Fitting a minibinder to a putative pre-16S rRNA nuclease

A tyrosine sits on a helix near the C-terminus of our target, a putative pre-16S rRNA nuclease from Candidatus Andersenbacteria. Its flat ring belongs to a mixed surface of greasy side chains, charged groups and exposed strand backbone. Against this surface lies a 65-residue minibinder, which changes here by one or two swaps at a time. Every complex is a computed model, and every binding outcome is a prediction drawn from those models rather than a measurement.

Target: MSGVVALDIGNRYIGIATVDHSGKIPYRYATIDRKSEDALAALKKICDEEKISIIVAGVPFHVEDGSETDQTRKTREFIAQLKTVLPDILEYIEIDETLTSQEAKRLLGIEGAPIAEEHAEAARILLYEYLNQVI

Starting binder: QLSLDEFVDLLLLLVAGALISYIHEERRKGRPYDKDELARRAARLFPAMERKVRAFKAELARRAQ

In silico complex, binder last:
């Protein structure tokens, strides 16, 4: 079974989620503090160790018209860097977080993840959206 | 549009994933998970699921008008 991770790429933290052995149950995998470690190296290590072949990334856009924001550009730049260090990834899937992620959080959110895991929880919801085609 | 059954199935998978997340987090720290903490997390998650199901039913009823 091909490995998949979802990434919530923030300015400081990157949340990471993956699926259980059944391929059906997304769970929080890790959080990278970009100030404490090299995010590209950390993601390469994780993807190599877990034999990841698919990366799902949330990409935020402007809510009013779907235009790009600074965060859109930064997220896409980071994905481009990932592609240079992870040649074995078969597919990079970008999910528009503008409206779809907000609606998924409203429908699927349960009483909170601990604040320390909020980015990994966001990644878990994103992966859930991808796997189940909710929205 | 999600049916009620589909929504309940999604919530069950999210609850299972939250509990697996805790077990995995303890594994990353090099220790077995605490059974009492797992039980406390489950005790919070299932009532939250019930509230979501109830809210979803209310939303479906409003749309049927």
């Amino acid at each position: 079974m091909s490995g998949v991770v979802a990434l919530d790429i923030g300015n400081r933290y990157i949340g990471i989620a993956t699926v259980d052995h059944s391929g059906k149950i997304p769970y929080r995998y890790a959080t990278i503090d970009r100030k404490s470690e090299d995010a590209l190296a950390a993601l390469k290590k994780i993807c190599d160790e877990e034999k990841i072949s698919i990366i799902v990334a949330g990409v935020p856009f402007h809510v009013e018209d779907g235009s790009e924001t600074d965060q859109t550009r930064k997220t896409r730049e980071f994905i481009a860097q990932l592609k240079t260090v992870l040649p074995d990834i078969l597919e990079y899937i970008e999910i528009d977080e503008t409206l779809t992620s907000q609606e998924a959080k409203r429908l699927l959110g349960i009483e909170g993840a601990p604040i320390a895991e909020e980015h990994a929880e966001a990644a878990r919801i994103l992966l859930y959206e991808y796997l189940n085609q909710v929205i | 549009q999600l049916s009620l059954d589909e929504f309940v199935d999604l919530l069950l998978l999210l609850v299972a994933g939250a509990l697996i997340s805790y077990i995995h987090e303890e594994r990353r720290k090099g220790r077995p998970y605490d059974k009492d903490e797992l039980a406390r997390r489950a005790a919070r998650l299932f009532p939250a699921m019930e509230r979501k199901v109830r809210a979803f039913k209310a939303e479906l009823a409003r749309r049927a008008q």

The binder's first helix runs from target Y128, that tyrosine, past I25 to the strand carrying Y27, R28 and Y29. Its second helix rests on target I110. Each variant is built from and compared with the best design so far, which we call the baseline.

L45→F with A48→E, both in the second helix, is likely a large setback. Binder L45 and A48 both lean on target I110, and with the swaps the model finds no reliable placement for the binder. A bulky ring could crowd that patch, and a carboxylate is a poor neighbor for isoleucine, but the two effects cannot be separated.

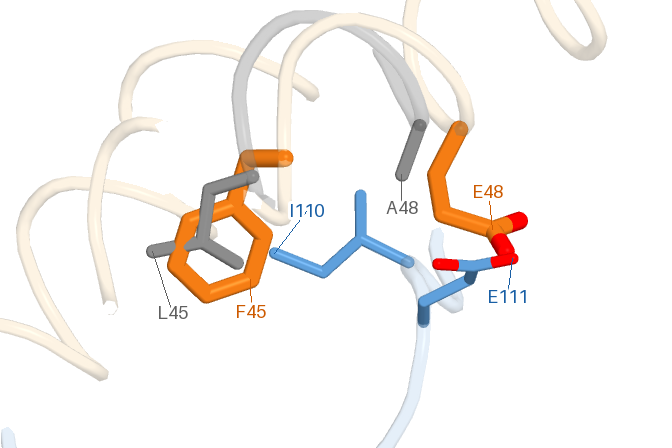
L45→F and A48→E are overlaid on the earlier pose near target I110 and E111, with old side chains in gray, new ones in orange and target residues in blue. In every panel, a dashed line is a polar contact in that particular model; only those that persist from model to model count as bonds in the text.

The modeled interaction of the L13→I variant gains strength over the baseline. This first-helix position lies against target Y128 both before and after, so the contacts do not explain the gain. Isoleucine branches closer to the backbone and may simply fit the ring better. The swap is carried forward.

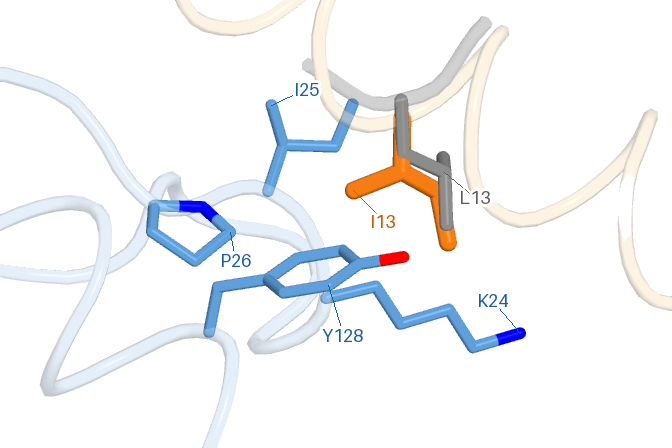
L13→I is shown with target K24, I25, P26 and Y128.

Predicted affinity after L14→F and E25→V stands far below that of the baseline. In the first helix, L14 touches target L108 and Y128 and makes a backbone hydrogen bond with R124, while E25 forms a salt bridge with target R28. The variant has no dependable pose. Added bulk at 14, the loss of the acid at 25, or both could be responsible.

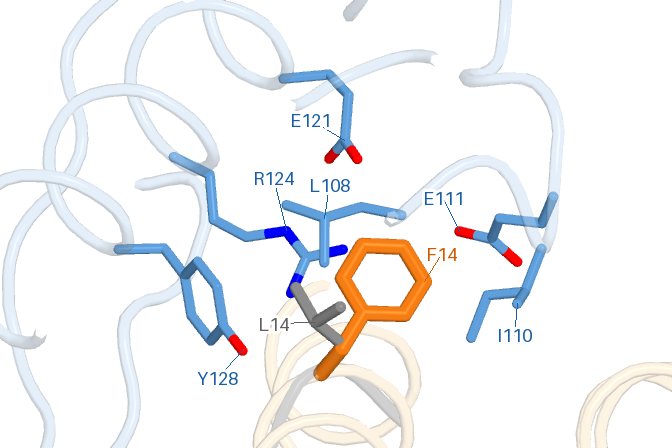
L14→F is overlaid on the earlier pose among target L108, R124 and Y128.

F7→Y with S21→F, compared with the baseline, is predicted to reduce affinity sharply. Binder F7 rests on target L107, and farther along the first helix S21 hydrogen-bonds to the backbone of target R28. The altered binder cannot be placed with confidence. Phenylalanine lacks serine's hydroxyl and needs far more room, a plausible cause, though the new hydroxyl at 7 may also matter.

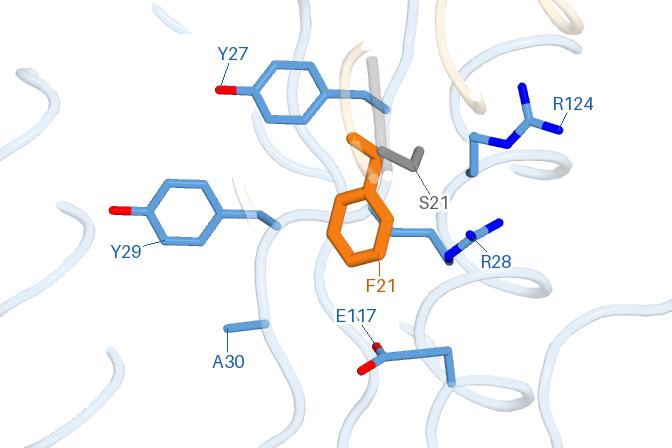
S21→F is overlaid on the earlier pose beside target Y27, R28 and Y29.

L10→F with K52→L is likely a major step backward. First-helix L10 contacts target Y128 and N132, with a backbone hydrogen bond to the former, and second-helix K52 hydrogen-bonds to the backbone of target R106. No convincing complex emerges after the swaps. Leucine's side chain cannot donate that bond, and a ring at 10 may be too large.

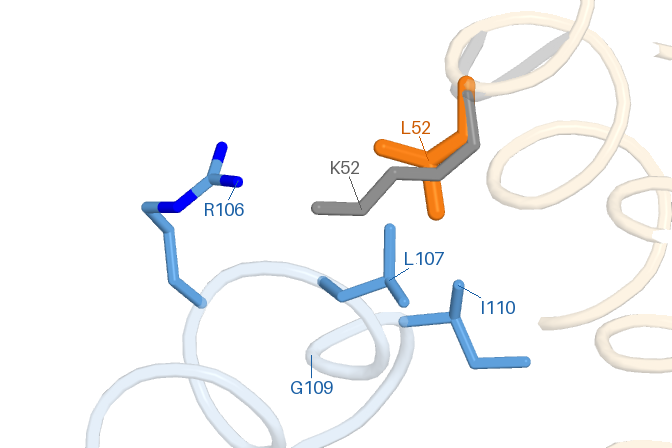
K52→L is overlaid on the earlier pose near target R106, G109 and I110.

The computed interaction of the variant carrying L14→Q and A18→I gains a great deal of strength over the baseline. Both positions lie in the middle of the first helix. Q14 gives up leucine's contact with target L108 but stays on Y128, and its hydrogen bond to R124 now comes from the side chain. A18 hardly reaches the target, whereas I18 presses against E111 and R124.

Elsewhere, binder R41 gains a salt bridge with target E111 and a contact with A113. Binder E25 loses its bridge to target R28, and L45 and K52 come away from target I110. A neutral amide seems well suited to this charged patch, and isoleucine probably fills a gap along the carbon stems of the charged side chains. Neither swap can take sole credit, and both join the baseline.

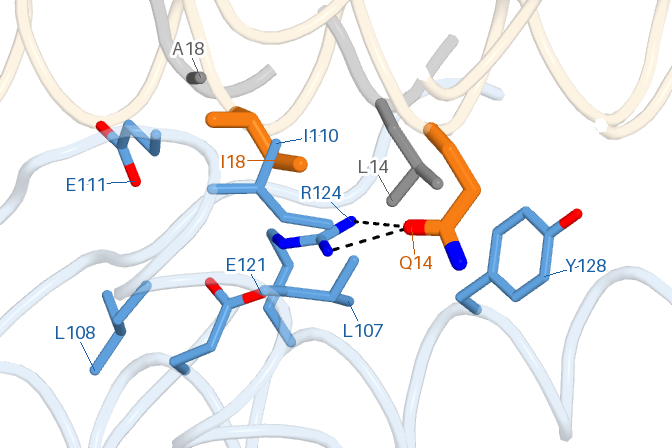
L14→Q and A18→I are shown with target L108, E111, R124 and Y128.

Expected affinity after L45→Y and A48→F falls far below the baseline's. In the second helix, L45 now touches target E111, and A48 touches I110. Y45 reaches both and hydrogen-bonds to the backbone of target L107, while F48 spreads over R106, L107 and I110. Those added contacts do not explain the loss. Binder R41 does leave target A113, so the two rings may be nudging the helix out of place.

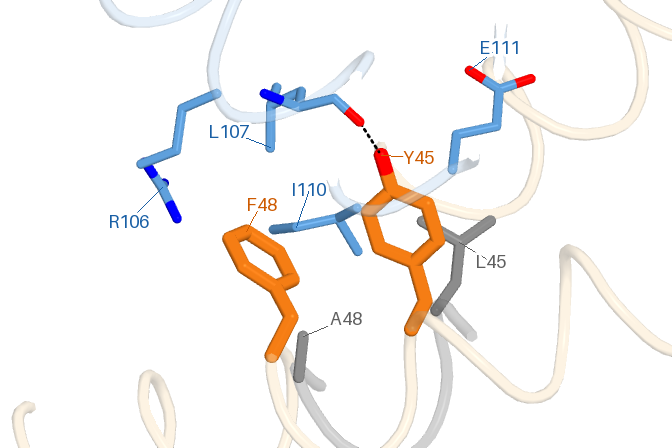
L45→Y and A48→F are shown with target R106, L107, I110 and E111.

L10→I with Q14→E is predicted to cut affinity steeply relative to the baseline. The binder shifts, and I10 rests on target Y128 without leucine's backbone hydrogen bond or its N132 contact. E14 trades glutamine's hydrogen bond for a salt bridge with target R124 and moves from Y128 to I110, but it also sits close to target E121. Repulsion between the acids may outweigh the bridge, although the swap at 10 could share the blame.

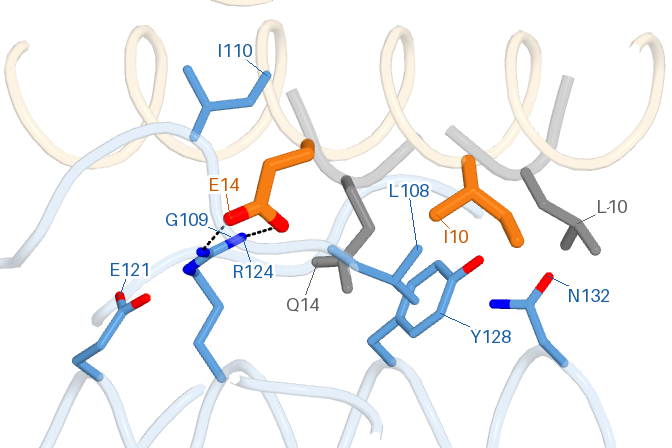
Q14→E and L10→I are shown with target I110, E121, R124, Y128 and N132.

I20→Y is likely a wash. First-helix I20 touches target I25 and Y27, while the tyrosine keeps only Y27. Binder R44 meanwhile settles against target I110 and hydrogen-bonds to its backbone, which perhaps evens the trade. The baseline keeps I20.

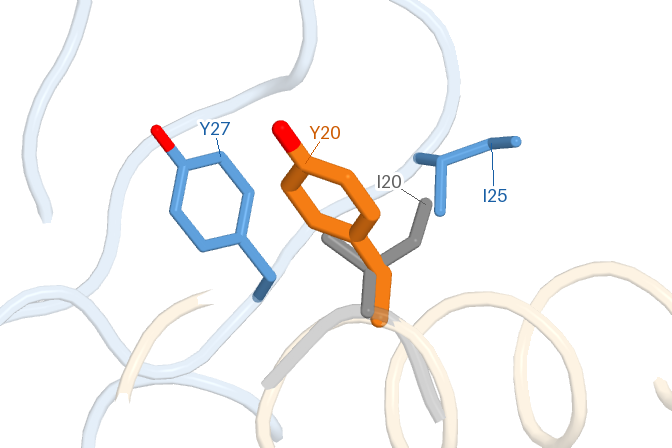
I20→Y is shown with target I25 and Y27.

The modeled interaction of the I13→F variant loses strength against the baseline. Isoleucine lies on target Y128, but phenylalanine meets K24 in a target loop instead. The larger side chain may not fit beside the tyrosine, and the lysine seems a poorer partner.

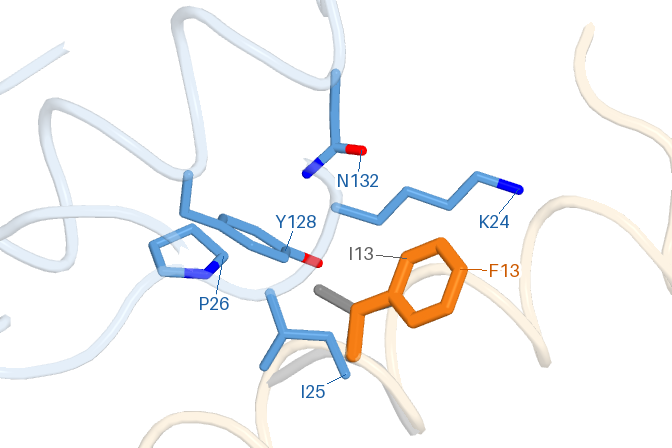
I13→F is shown with target K24, I25, P26 and Y128.

Predicted affinity after Q14→K stands far below that of the baseline. Glutamine hydrogen-bonds to target R124 and touches Y128, whereas the lysine variant has no trustworthy pose. A charged lysine cannot accept a hydrogen bond from arginine and would probably repel it. Because this swap comes alone, it points directly to the importance of position 14.

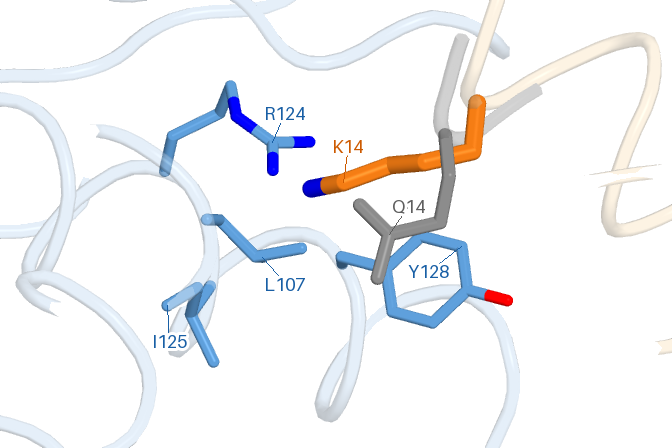
Q14→K is overlaid on the earlier pose near target L107, R124 and Y128.

L11→V with S21→N, set against the baseline, is predicted to weaken binding greatly. Binder L11 only grazes target Y128, while S21 bonds to the backbone of target R28. With both changed, the binder's position becomes uncertain. Asparagine may be too long to reproduce serine's bond, and valine, a weaker helix former than leucine, may unsettle the first helix.

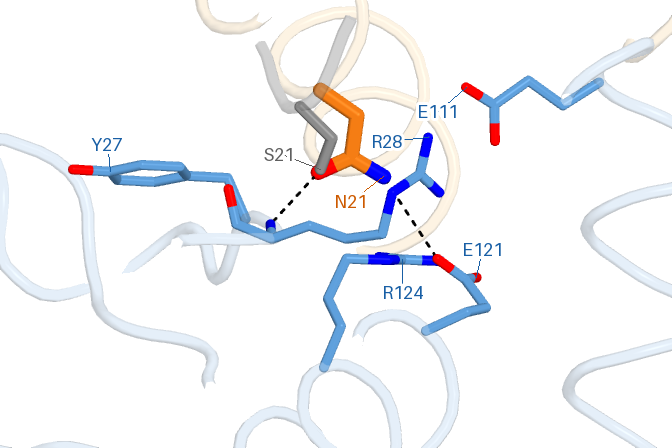
S21→N is shown with target Y27, R28 and R124.

L45→V is likely a setback. Valine keeps leucine's contact with target E111 and adds I110, and binder F7 and L10 gain contacts around target L108. However, binder R41 loses its salt bridge to E111, and I18 leaves target R124. The shorter side chain may let the binder settle differently, at the expense of more useful contacts.

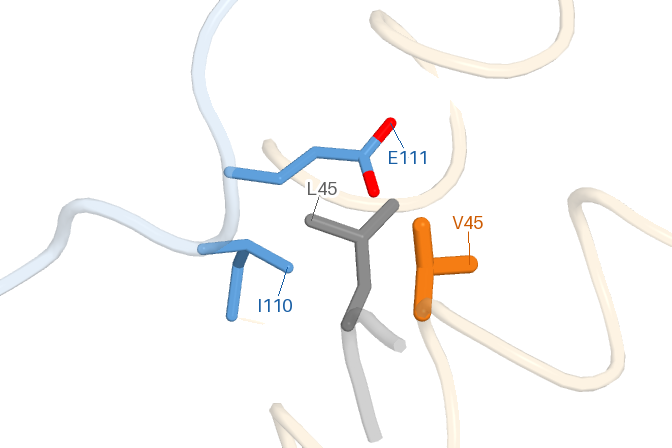
L45→V is shown with target I110 and E111.

The computed interaction of the R41→F variant is much weaker than the baseline's. Second-helix R41 pairs with target E111 and touches A113, though it also lies near the positive target R28. Phenylalanine would remove that repulsion, yet no reliable complex results. The salt bridge is probably worth more than the nearby like charge costs.

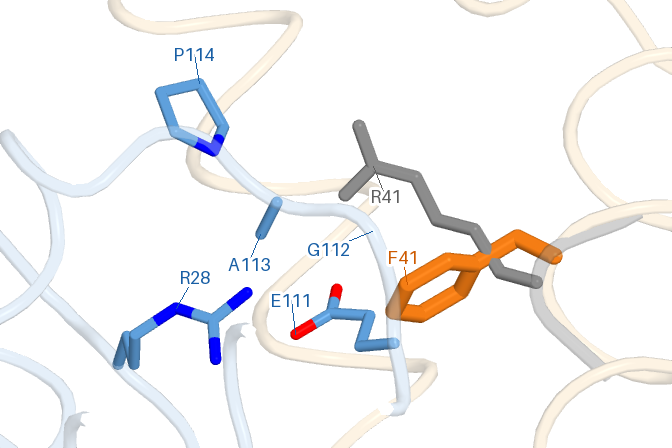
R41→F is overlaid on the earlier pose among target R28, E111, A113 and P114.

Expected affinity after E25→D stands about level with the baseline's. Either acid at this first-helix position sits near target E117, so shortening the side chain leaves the like charges together. Binder R41 loses touch with target A113 at little apparent cost. E25 stays.

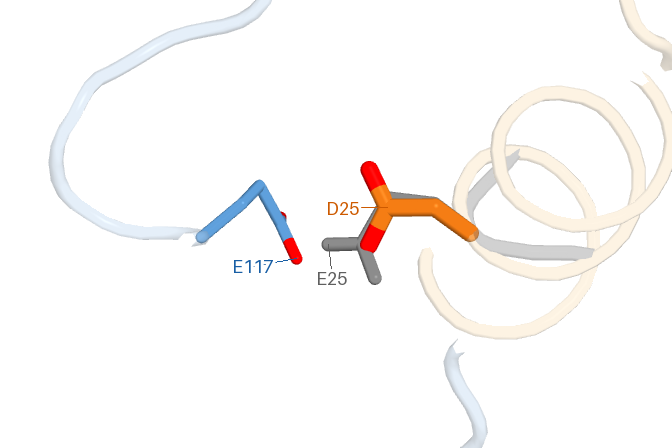
E25→D is shown with target E117.

I13→Y with S21→Q, compared with the baseline, is predicted to lower affinity by a wide margin. Y13 keeps target Y128 and adds I25 and P26. Q21 touches Y27 and still hydrogen-bonds to target R28, but no longer to its backbone. The binder shifts, Q14 bonds to target E121 instead of R124, and L10 loses its hold on Y128 and N132. The larger side chains seem to win their contacts by displacing better ones.

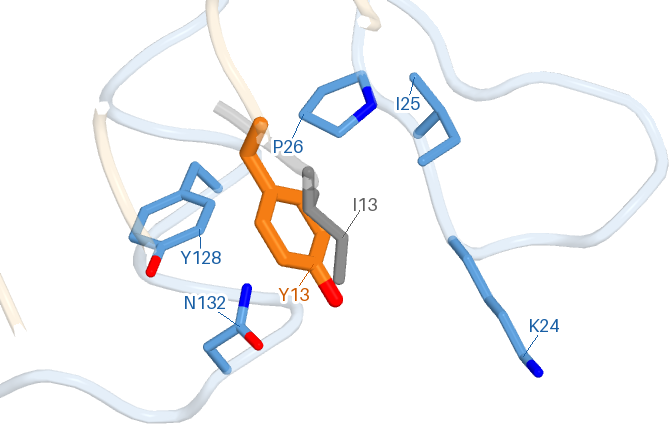
I13→Y is shown with target I25, P26, Y128 and N132.

A16→N with R28→N is likely a severe setback. In the first helix, A16 sits against target I25, and the binder's own R28 reaches target A30. The model cannot settle on a placement for this variant. Asparagine may be too polar for the first spot, too short for the second, or both.

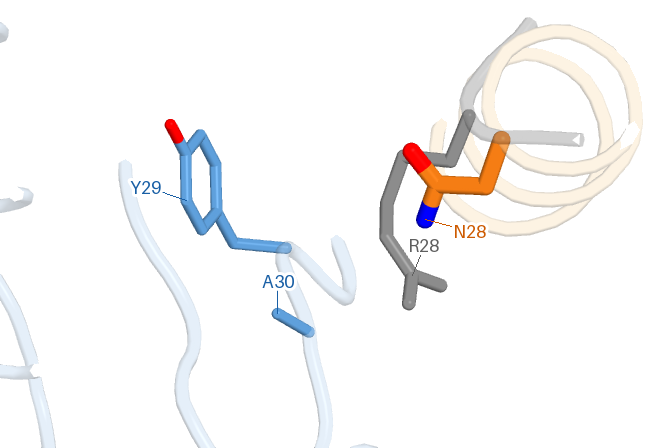
Binder swap R28→N is overlaid on the earlier pose beside target Y29 and A30.

The best design overall carries L13→I, L14→Q and A18→I. It is predicted to bind far better than the starting binder, and its interface is modeled with confidence.

Final binder: QLSLDEFVDLLLIQVAGILISYIHEERRKGRPYDKDELARRAARLFPAMERKVRAFKAELARRAQ

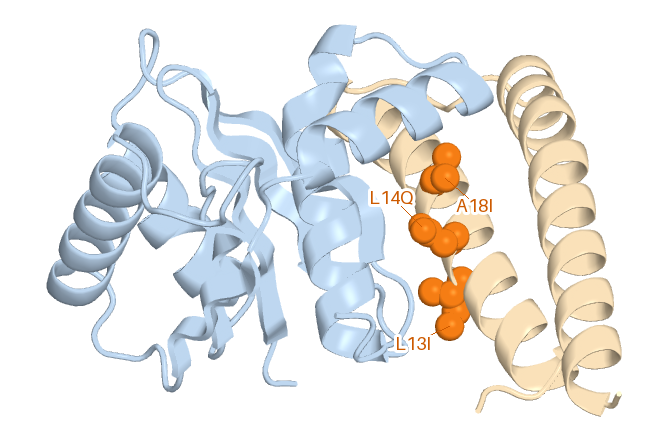
The final complex has the target in pale blue and the binder in pale orange, with the side chains from L13→I, L14→Q and A18→I as orange spheres.

The predictions favor a first helix fitted closely to target Y128, R124 and E111. That means isoleucine at binder position 13 rather than leucine or a ring, and glutamine at 14 together with isoleucine at 18. With target R124 and E121 both nearby, a neutral amide at 14 looks safer than either charge. In the second helix, the models favor arginine at 41 to pair with target E111, and leucine at 45.

Leucine at 10, serine at 21 beside the strand backbone, and alanines at 16 and 48 also look worth keeping, though that evidence comes only from paired swaps. Position 20 tolerates tyrosine, and 25 takes either acid. Elsewhere, the predictions argue against adding aromatic bulk, and against gaining contacts at the cost of the bonds from binder Q14 to target R124 and from binder R41 to target E111.